A protein surface rich in serine, threonine and charged side chains offers a binder little hydrophobic area to bury, and each polar group drawn out of water needs a new partner. Such a site, spread over the strands and loops of a BppU N-terminal domain-containing protein from Dehalococcoidia bacterium CG2_30_46_9, was the target for an antibody Fv.

Target sequence: MTVTIKSLKDGQLPSSKTTLYTVPAATQTVINRIRLVNTNSTAETINLYFKASGGTSRRIIPEDYSLAAKALFVMDDVLTMEVSDVVEGDTTTVSKVDYVISGAENS

Starting design: VH: EVQLVESGGALVQPGRSLRLSCAASGFTFSDYAMHWVRQAPGKGLEWVSGINLHGSYTGYADSVKGRFTISRDNAKNSLYLQVNSLRAEDTALYYCVKDGIVYSSNGNPNTTRAYWGQGTLVTVSS VL: DIVMTQFPLSLPVTPGEPASISCRSSQSLVGGYGNILLDWYLQKPGQSPQLLIYLLSNRFSGVPDRFSGSGSGTDFTLKISRVEAEDVGVYYCMQILEQPTFGQGTRLEIK

Computed backbone of the complex, before any changes:
């Protein structure tokens, strides 16, 4: 087995609830941090979710959290994830909120 | 399959109000931002309003701010547009529009205005 | 607001020949990760608009490969390699960097 510490995914939040990261086959994932930066000049309304494979989306930050213009948000609670589990997210405006998901994959 | 069915368009006099509705089916309605886009007869497309997943954020084109109100009822899978103080320039076919999820070449997700209804016609004339 | 300008506004073509439609934005449409936030739509006569191209150059599901998009931060082109009768309609570019705005449309007609 091999543990890889890495940026699991980076990008910008879409404007509808969308999968950001999927645990690869034969892998277990630990997320230790998700960073969000609002690059917009106005507030953005953000959401993040965990969904187990075959399960229901569960919020991992408050619903419709108001992230102020130019502000940083950090979700630093550890998430442990199995094959095909996903992180989902959304904001109000595409290409305005950067995200970085950091952790380790054990394969 | 995604289905969006608009209703509520009518012929009305200036200054009157209408409530436009869009019945959605074939997808999880509460997962998607929704929009209204209009098209005046013989003219181009104009984005009118948008609403996020649960209605905590709404946006409006300057031409309709203060007169139009977008709302949604996720329990009824329905999108609404309350159109008040109607003017001749509001005469248009009003489309209900659902975002689609798309992926860039590096696999990052995005959303775009992918699915459109048939439209409901609002005619404002004296 | 970001102004989108299309040209030509009317484009008569002979079936089987290529066509090219231009769109220009009043400011760069490059997003934070290098994506160009420009979509193309076709509205066939009597129909609702349908998405053709998203994020500058990506064909939406079911769109024939004769359609392609390209461009830079402010100048964009939709190309049809071989025009068919079913391609008749009005083509719109739309930006999604801010509140969405559309070009005025380009009417493609068969001679």

All structures and outcomes were computed, and none was measured by experiment. Binder residues carry H: or L: for the heavy or light chain and are numbered sequentially along each; target residues have no prefix. Each round applied one or two swaps to the template, the best design up to that point.

## Round 1: L:Y33F

L:Y33F removed the hydroxyl from a CDR-L1 tyrosine that lay against target D10, G11 and Q12. The swap was predicted to be neutral for binding, and the template stood. Phenylalanine still covered G11 and Q12 and exchanged D10 for D98, suggesting that the hydroxyl brought little net benefit.

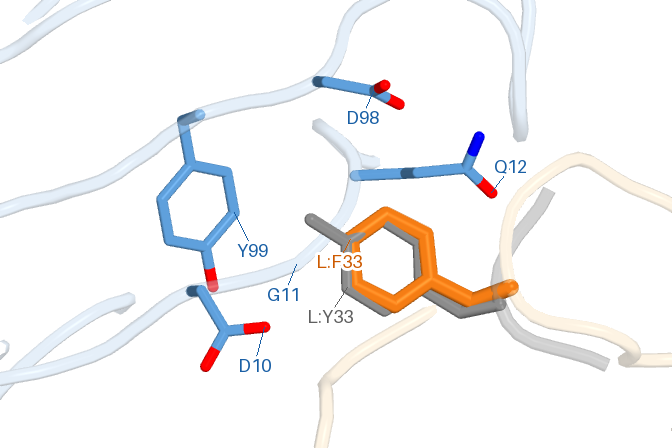
L:Y33F beside target D10, G11, Q12 and D98, with the old side chain gray, the new one orange and target residues blue. In every panel, a dashed line is a polar contact in that particular model; the text counts only contacts that most of the models share.

## Round 2: H:L53G/L:G31D

H:L53G/L:G31D removed a CDR-H2 side chain resting on target K17 and D90, and added an acid where CDR-L1 grazed S95. Severe impairment of predicted binding followed, and the pair was dropped. The variant could not be placed reliably on the target. Lost leucine packing or a poorly accommodated aspartate could each have been responsible.

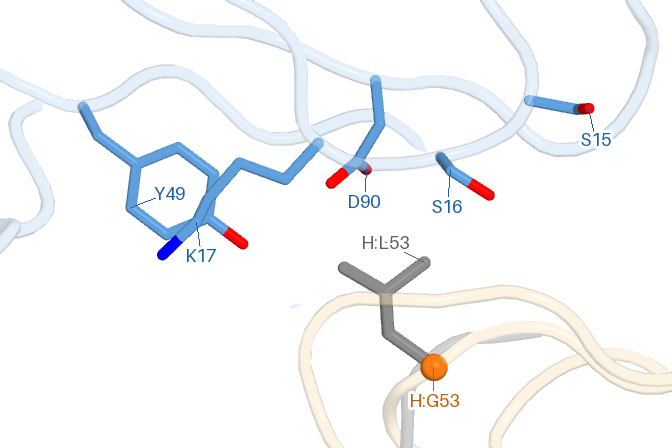
H:L53G with target K17, Y49 and D90.

## Round 3: H:Y32F

H:Y32F altered a CDR-H1 ring that leaned on target S16. Introducing it increased predicted affinity, and the variant became the template. Phenylalanine kept the S16 contact, while L:G32 gained a backbone hydrogen bond to target Q12. The ring apparently sufficed without its hydroxyl, although the local contacts did not explain the gain.

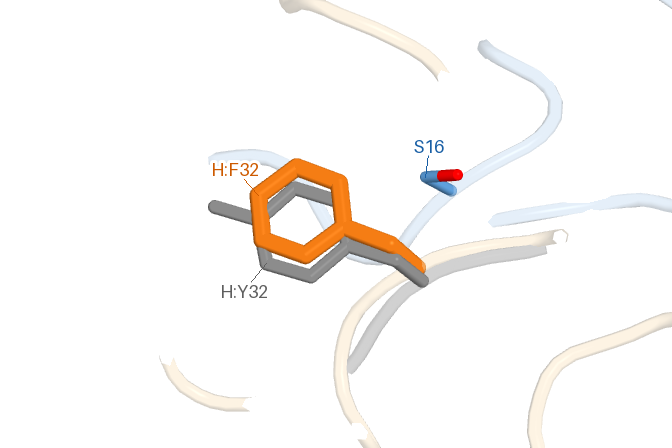
H:Y32F next to target S16.

## Round 4: H:T111R/L:Y33V

H:T111R/L:Y33V changed two well-connected residues. In CDR-H3, H:T111 sat against target P14 and S16 and hydrogen-bonded to both the backbone and side chain of S15. L:Y33 covered D10 through Q12 and bonded to D10.

The pair made the binder bind far worse in the prediction and was discarded. No dependable model of the complex emerged. A long arginine probably could not reproduce threonine's close-range hydrogen bonds, but its effect was not separated from that of the valine.

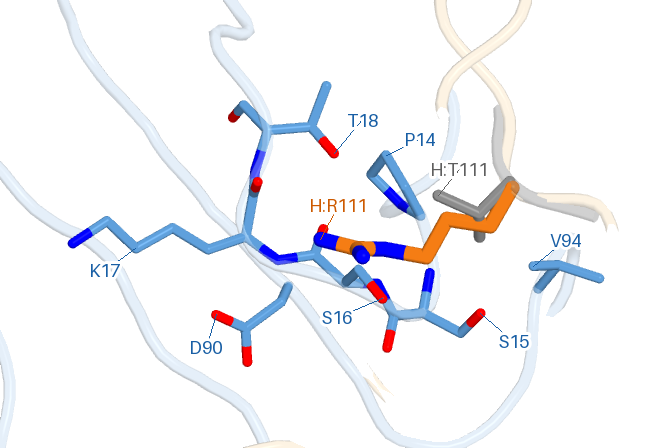
H:T111R laid onto the earlier design's pose, near target P14, S15 and S16.

## Round 5: H:N52G

H:N52G removed a CDR-H2 side chain that only brushed target T45 and D64. Modelled binding suffered, and the template was retained. Glycine made no persistent target contact; elsewhere, H:H54 gained packing with E63 and H:P109 lost it with P14. The asparagine may have supported the shape of the loop, which a flexible glycine would do less well.

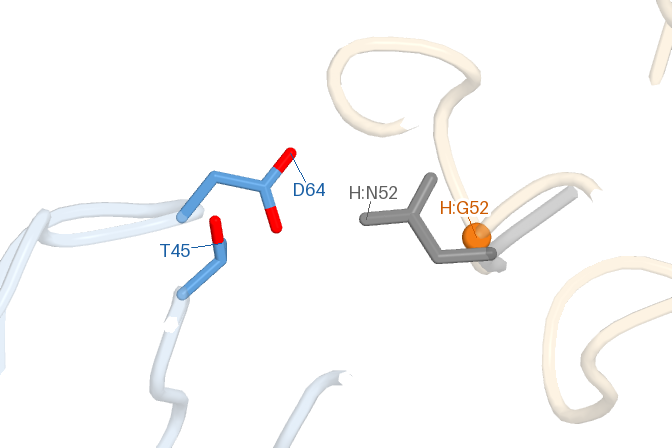
H:N52G with target T45 and D64.

## Round 6: H:N110K/L:Y33R

H:N110K/L:Y33R added two positive charges, replacing a CDR-H3 asparagine at the fringe of target P14 and V94 and the tyrosine over D10, G11 and Q12. The computed verdict was strongly destabilizing for binding, and neither swap was kept. The binding geometry was too uncertain to assign contacts. Either long, charged side chain may have been hard to accommodate, even with acidic D10 near L:33.

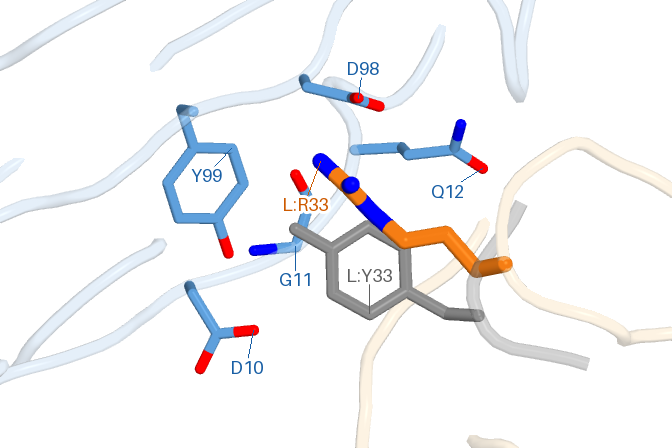
L:Y33R laid onto the earlier design's pose, near target D10, G11, Q12 and D98.

## Round 7: H:Y57W/H:D99E

H:Y57W/H:D99E enlarged a CDR-H2 ring lying on target T92 and lengthened a CDR-H3 acid that hydrogen-bonded to S15 and S16. The predicted result was enhanced binding, and both swaps entered the template.

Both new residues kept the same partners, while H:N108 lost a hydrogen bond to target K9. Tryptophan may have covered T92 more fully, or glutamate may have reached the serines with better geometry. Neither swap was tested alone.

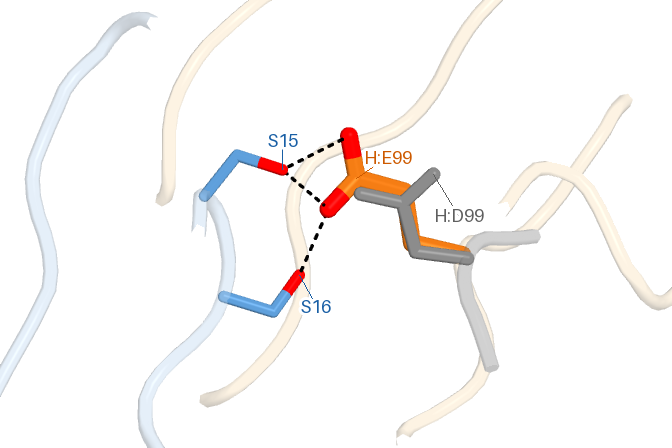
H:D99E with target S15 and S16.

## Round 8: H:F32V/H:N108Y

H:F32V/H:N108Y replaced the ring on target S16 and a CDR-H3 asparagine bonded to the backbone of D10. Introducing the pair decreased predicted affinity, so it was set aside. Valine still touched S16, and tyrosine settled against G11 without the D10 bond. The cost could have come from that missing bond, the smaller side chain at H:32, or both.

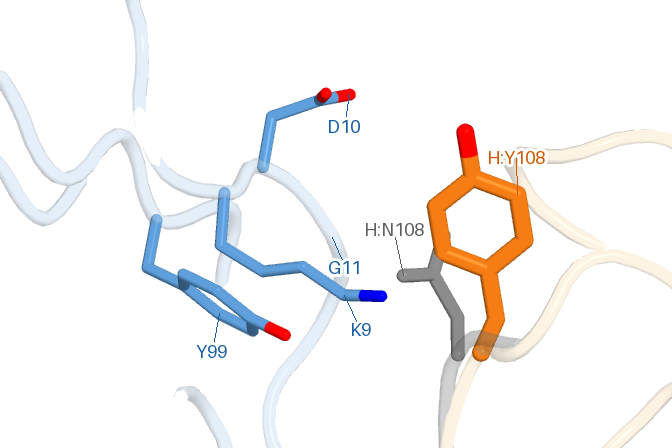
H:N108Y beside target K9, D10 and G11.

## Round 9: L:G32H

L:G32H added an imidazole at a CDR-L1 position in marginal contact with target Q12 and S95. The variant was expected to bind about as well as the template and was not adopted. Histidine reached T39, H:N108 regained its K9 bond and H:T111 gained packing with P14, but L:Y33 lost a bond to the G11 backbone. These shifts may have offset one another.

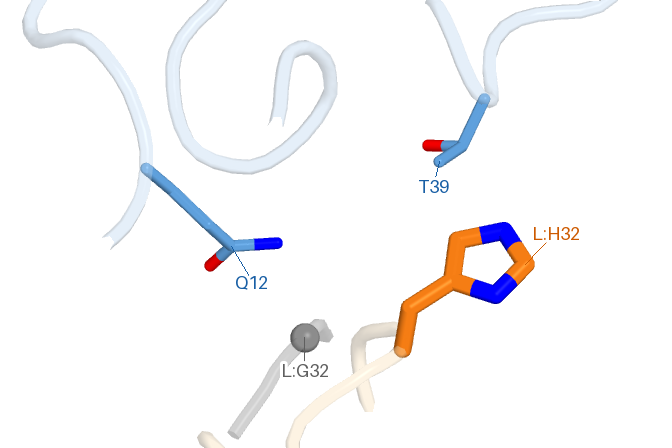
L:G32H with target Q12 and T39.

## Round 10: L:Y33L

L:Y33L replaced a tyrosine that, in this template, hydrogen-bonded to target D10 and the G11 backbone while covering G11 and Q12. Computed binding was essentially unaffected, and the template stood. Leucine preserved the packing without either bond, and H:T111 picked up contact with P14. The tyrosine's bonds were perhaps worth little more than those the same groups could make with water.

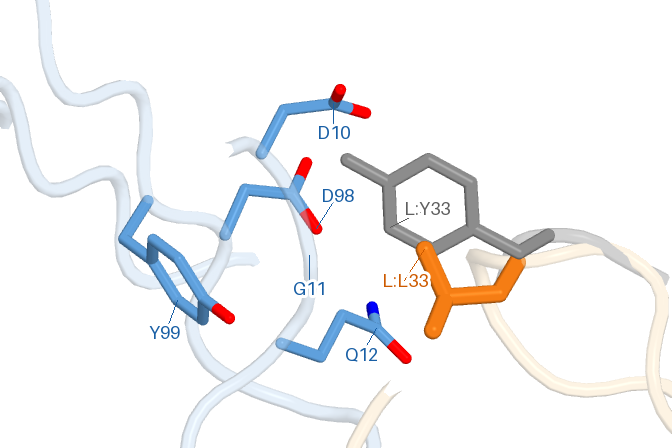
L:Y33L beside target D10, G11 and Q12.

## Round 11: H:S56T

H:S56T added a methyl group to a CDR-H2 serine that touched and hydrogen-bonded to target D64. The change was predicted to destabilize binding, and serine was kept. Threonine made the same contacts, so these did not account for the loss. Its branched side chain may have crowded the site or strained the loop.

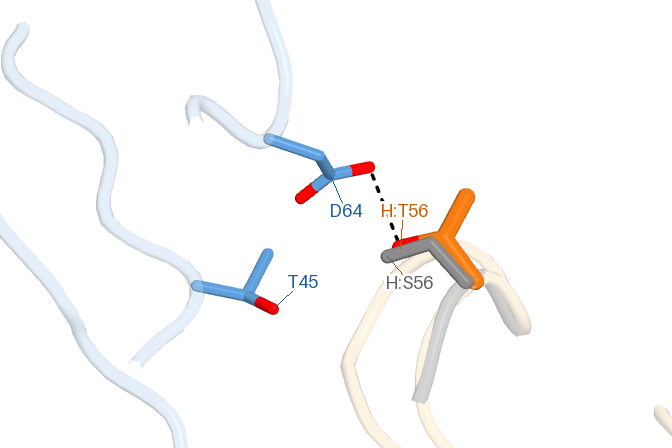
H:S56T with target T45 and D64.

## Round 12: H:F32W/L:Y33L

H:F32W/L:Y33L enlarged the ring on target S16 and again replaced the tyrosine bonded to D10 and G11. No appreciable effect on modelled binding followed, and neither swap was carried forward. Tryptophan stayed on S16, leucine on G11 and Q12, and H:T111 again met P14. Since L:Y33L alone had been neutral, the larger ring appeared to be tolerated without adding anything.

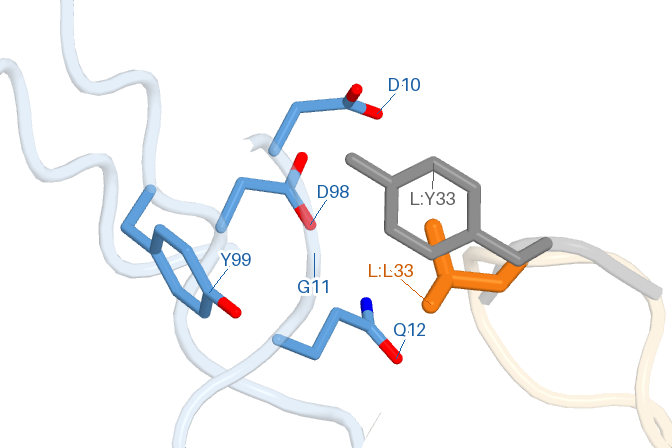
L:Y33L in the double variant, with target D10, G11 and Q12.

## Round 13: L:Y33A

L:Y33A cut the tyrosine spanning target D10, G11 and Q12 back to a methyl group. Introducing it raised predicted affinity and gave a new template. Alanine touched Q12 and formed a backbone hydrogen bond to it. H:N108 recovered its K9 bond and H:T111 its P14 contact, although H:H54 lost a bond to R59.

Because phenylalanine and leucine had been neutral here, losing the hydroxyl was unlikely to be the explanation. A much smaller side chain may have let the CDR-L1 backbone sit closer to the target strand.

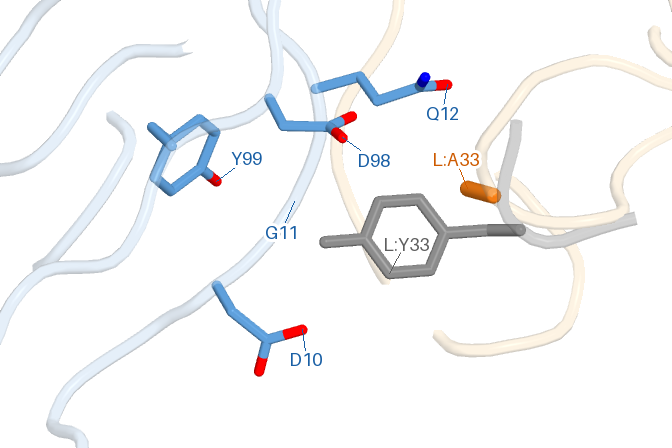
L:Y33A beside target D10, G11 and Q12.

## Round 14: H:I101V

H:I101V took one carbon from a CDR-H3 side chain resting on target T18. The variant was predicted to bind much as before, and isoleucine remained. Valine still reached T18, and the bond from H:H54 to R59 returned. Either branched hydrophobic residue seemed adequate.

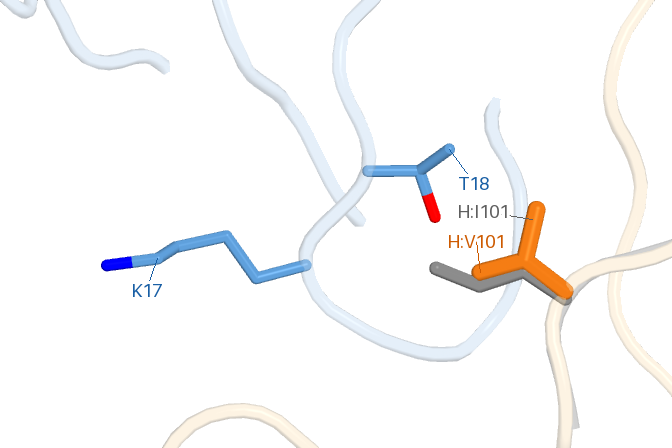
H:I101V with target K17 and T18.

## Round 15: H:N110T

H:N110T replaced the CDR-H3 asparagine that skirted target P14, V94 and S95. Predicted binding improved, and the swap was retained. Threonine made only glancing contact with P14 and V94, which left the gain unexplained. A compact, less polar residue may have suited these nonpolar neighbours or steadied the loop.

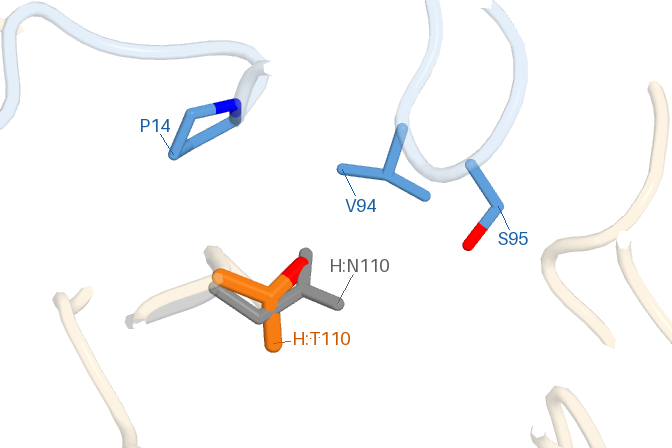
H:N110T with target P14, V94 and S95.

## The final design and the site's preferences

The best design came from round 15 and carried H:Y32F/H:Y57W/H:D99E/H:N110T/L:Y33A. It was predicted to bind far better than the starting design, and its interface was modelled with confidence.

Final design: VH: EVQLVESGGALVQPGRSLRLSCAASGFTFSDFAMHWVRQAPGKGLEWVSGINLHGSWTGYADSVKGRFTISRDNAKNSLYLQVNSLRAEDTALYYCVKEGIVYSSNGNPTTTRAYWGQGTLVTVSS VL: DIVMTQFPLSLPVTPGEPASISCRSSQSLVGGAGNILLDWYLQKPGQSPQLLIYLLSNRFSGVPDRFSGSGSGTDFTLKISRVEAEDVGVYYCMQILEQPTFGQGTRLEIK

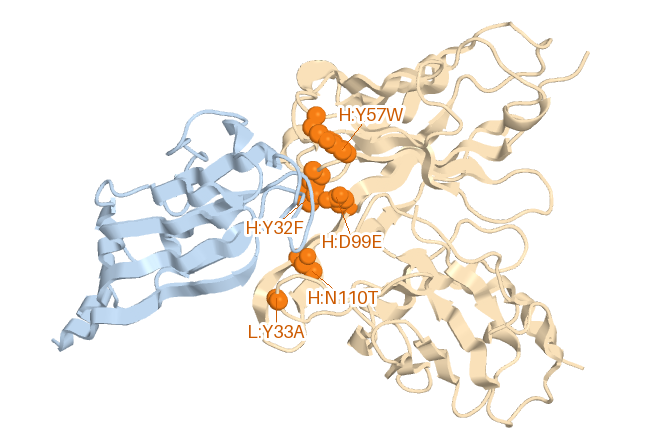
The final complex, with the target pale blue, the binder pale orange and side chains that differ from the start as orange spheres.

The modelled interface centred on the target loop from P14 to K17. There the predictions favored short, polar H:T111 and acidic H:E99 as partners for the serines, with phenylalanine at H:32 against S16. H:D31, never varied, formed a salt bridge with K17, which H:L53 also touched.

Around this core, the predictions favored serine at H:56 for D64, asparagine at H:108 for K9 and D10, threonine at H:110, and a small residue, alanine, at L:33 beside Q12. An aromatic ring at H:57 covered T92, and isoleucine or valine at H:101 served for T18. The unvaried L:I96, L:L97 and L:E98 engaged V94 and K96.

The predictions disfavored glycine at H:52 and threonine at H:56. The largest losses came with pairs that put long positive side chains into CDR-H3 while changing L:33, or that stripped H:L53 while adding an acid at L:31. These pairs and H:F32V/H:N108Y were combinations to avoid, although no single swap within them could be assigned the blame.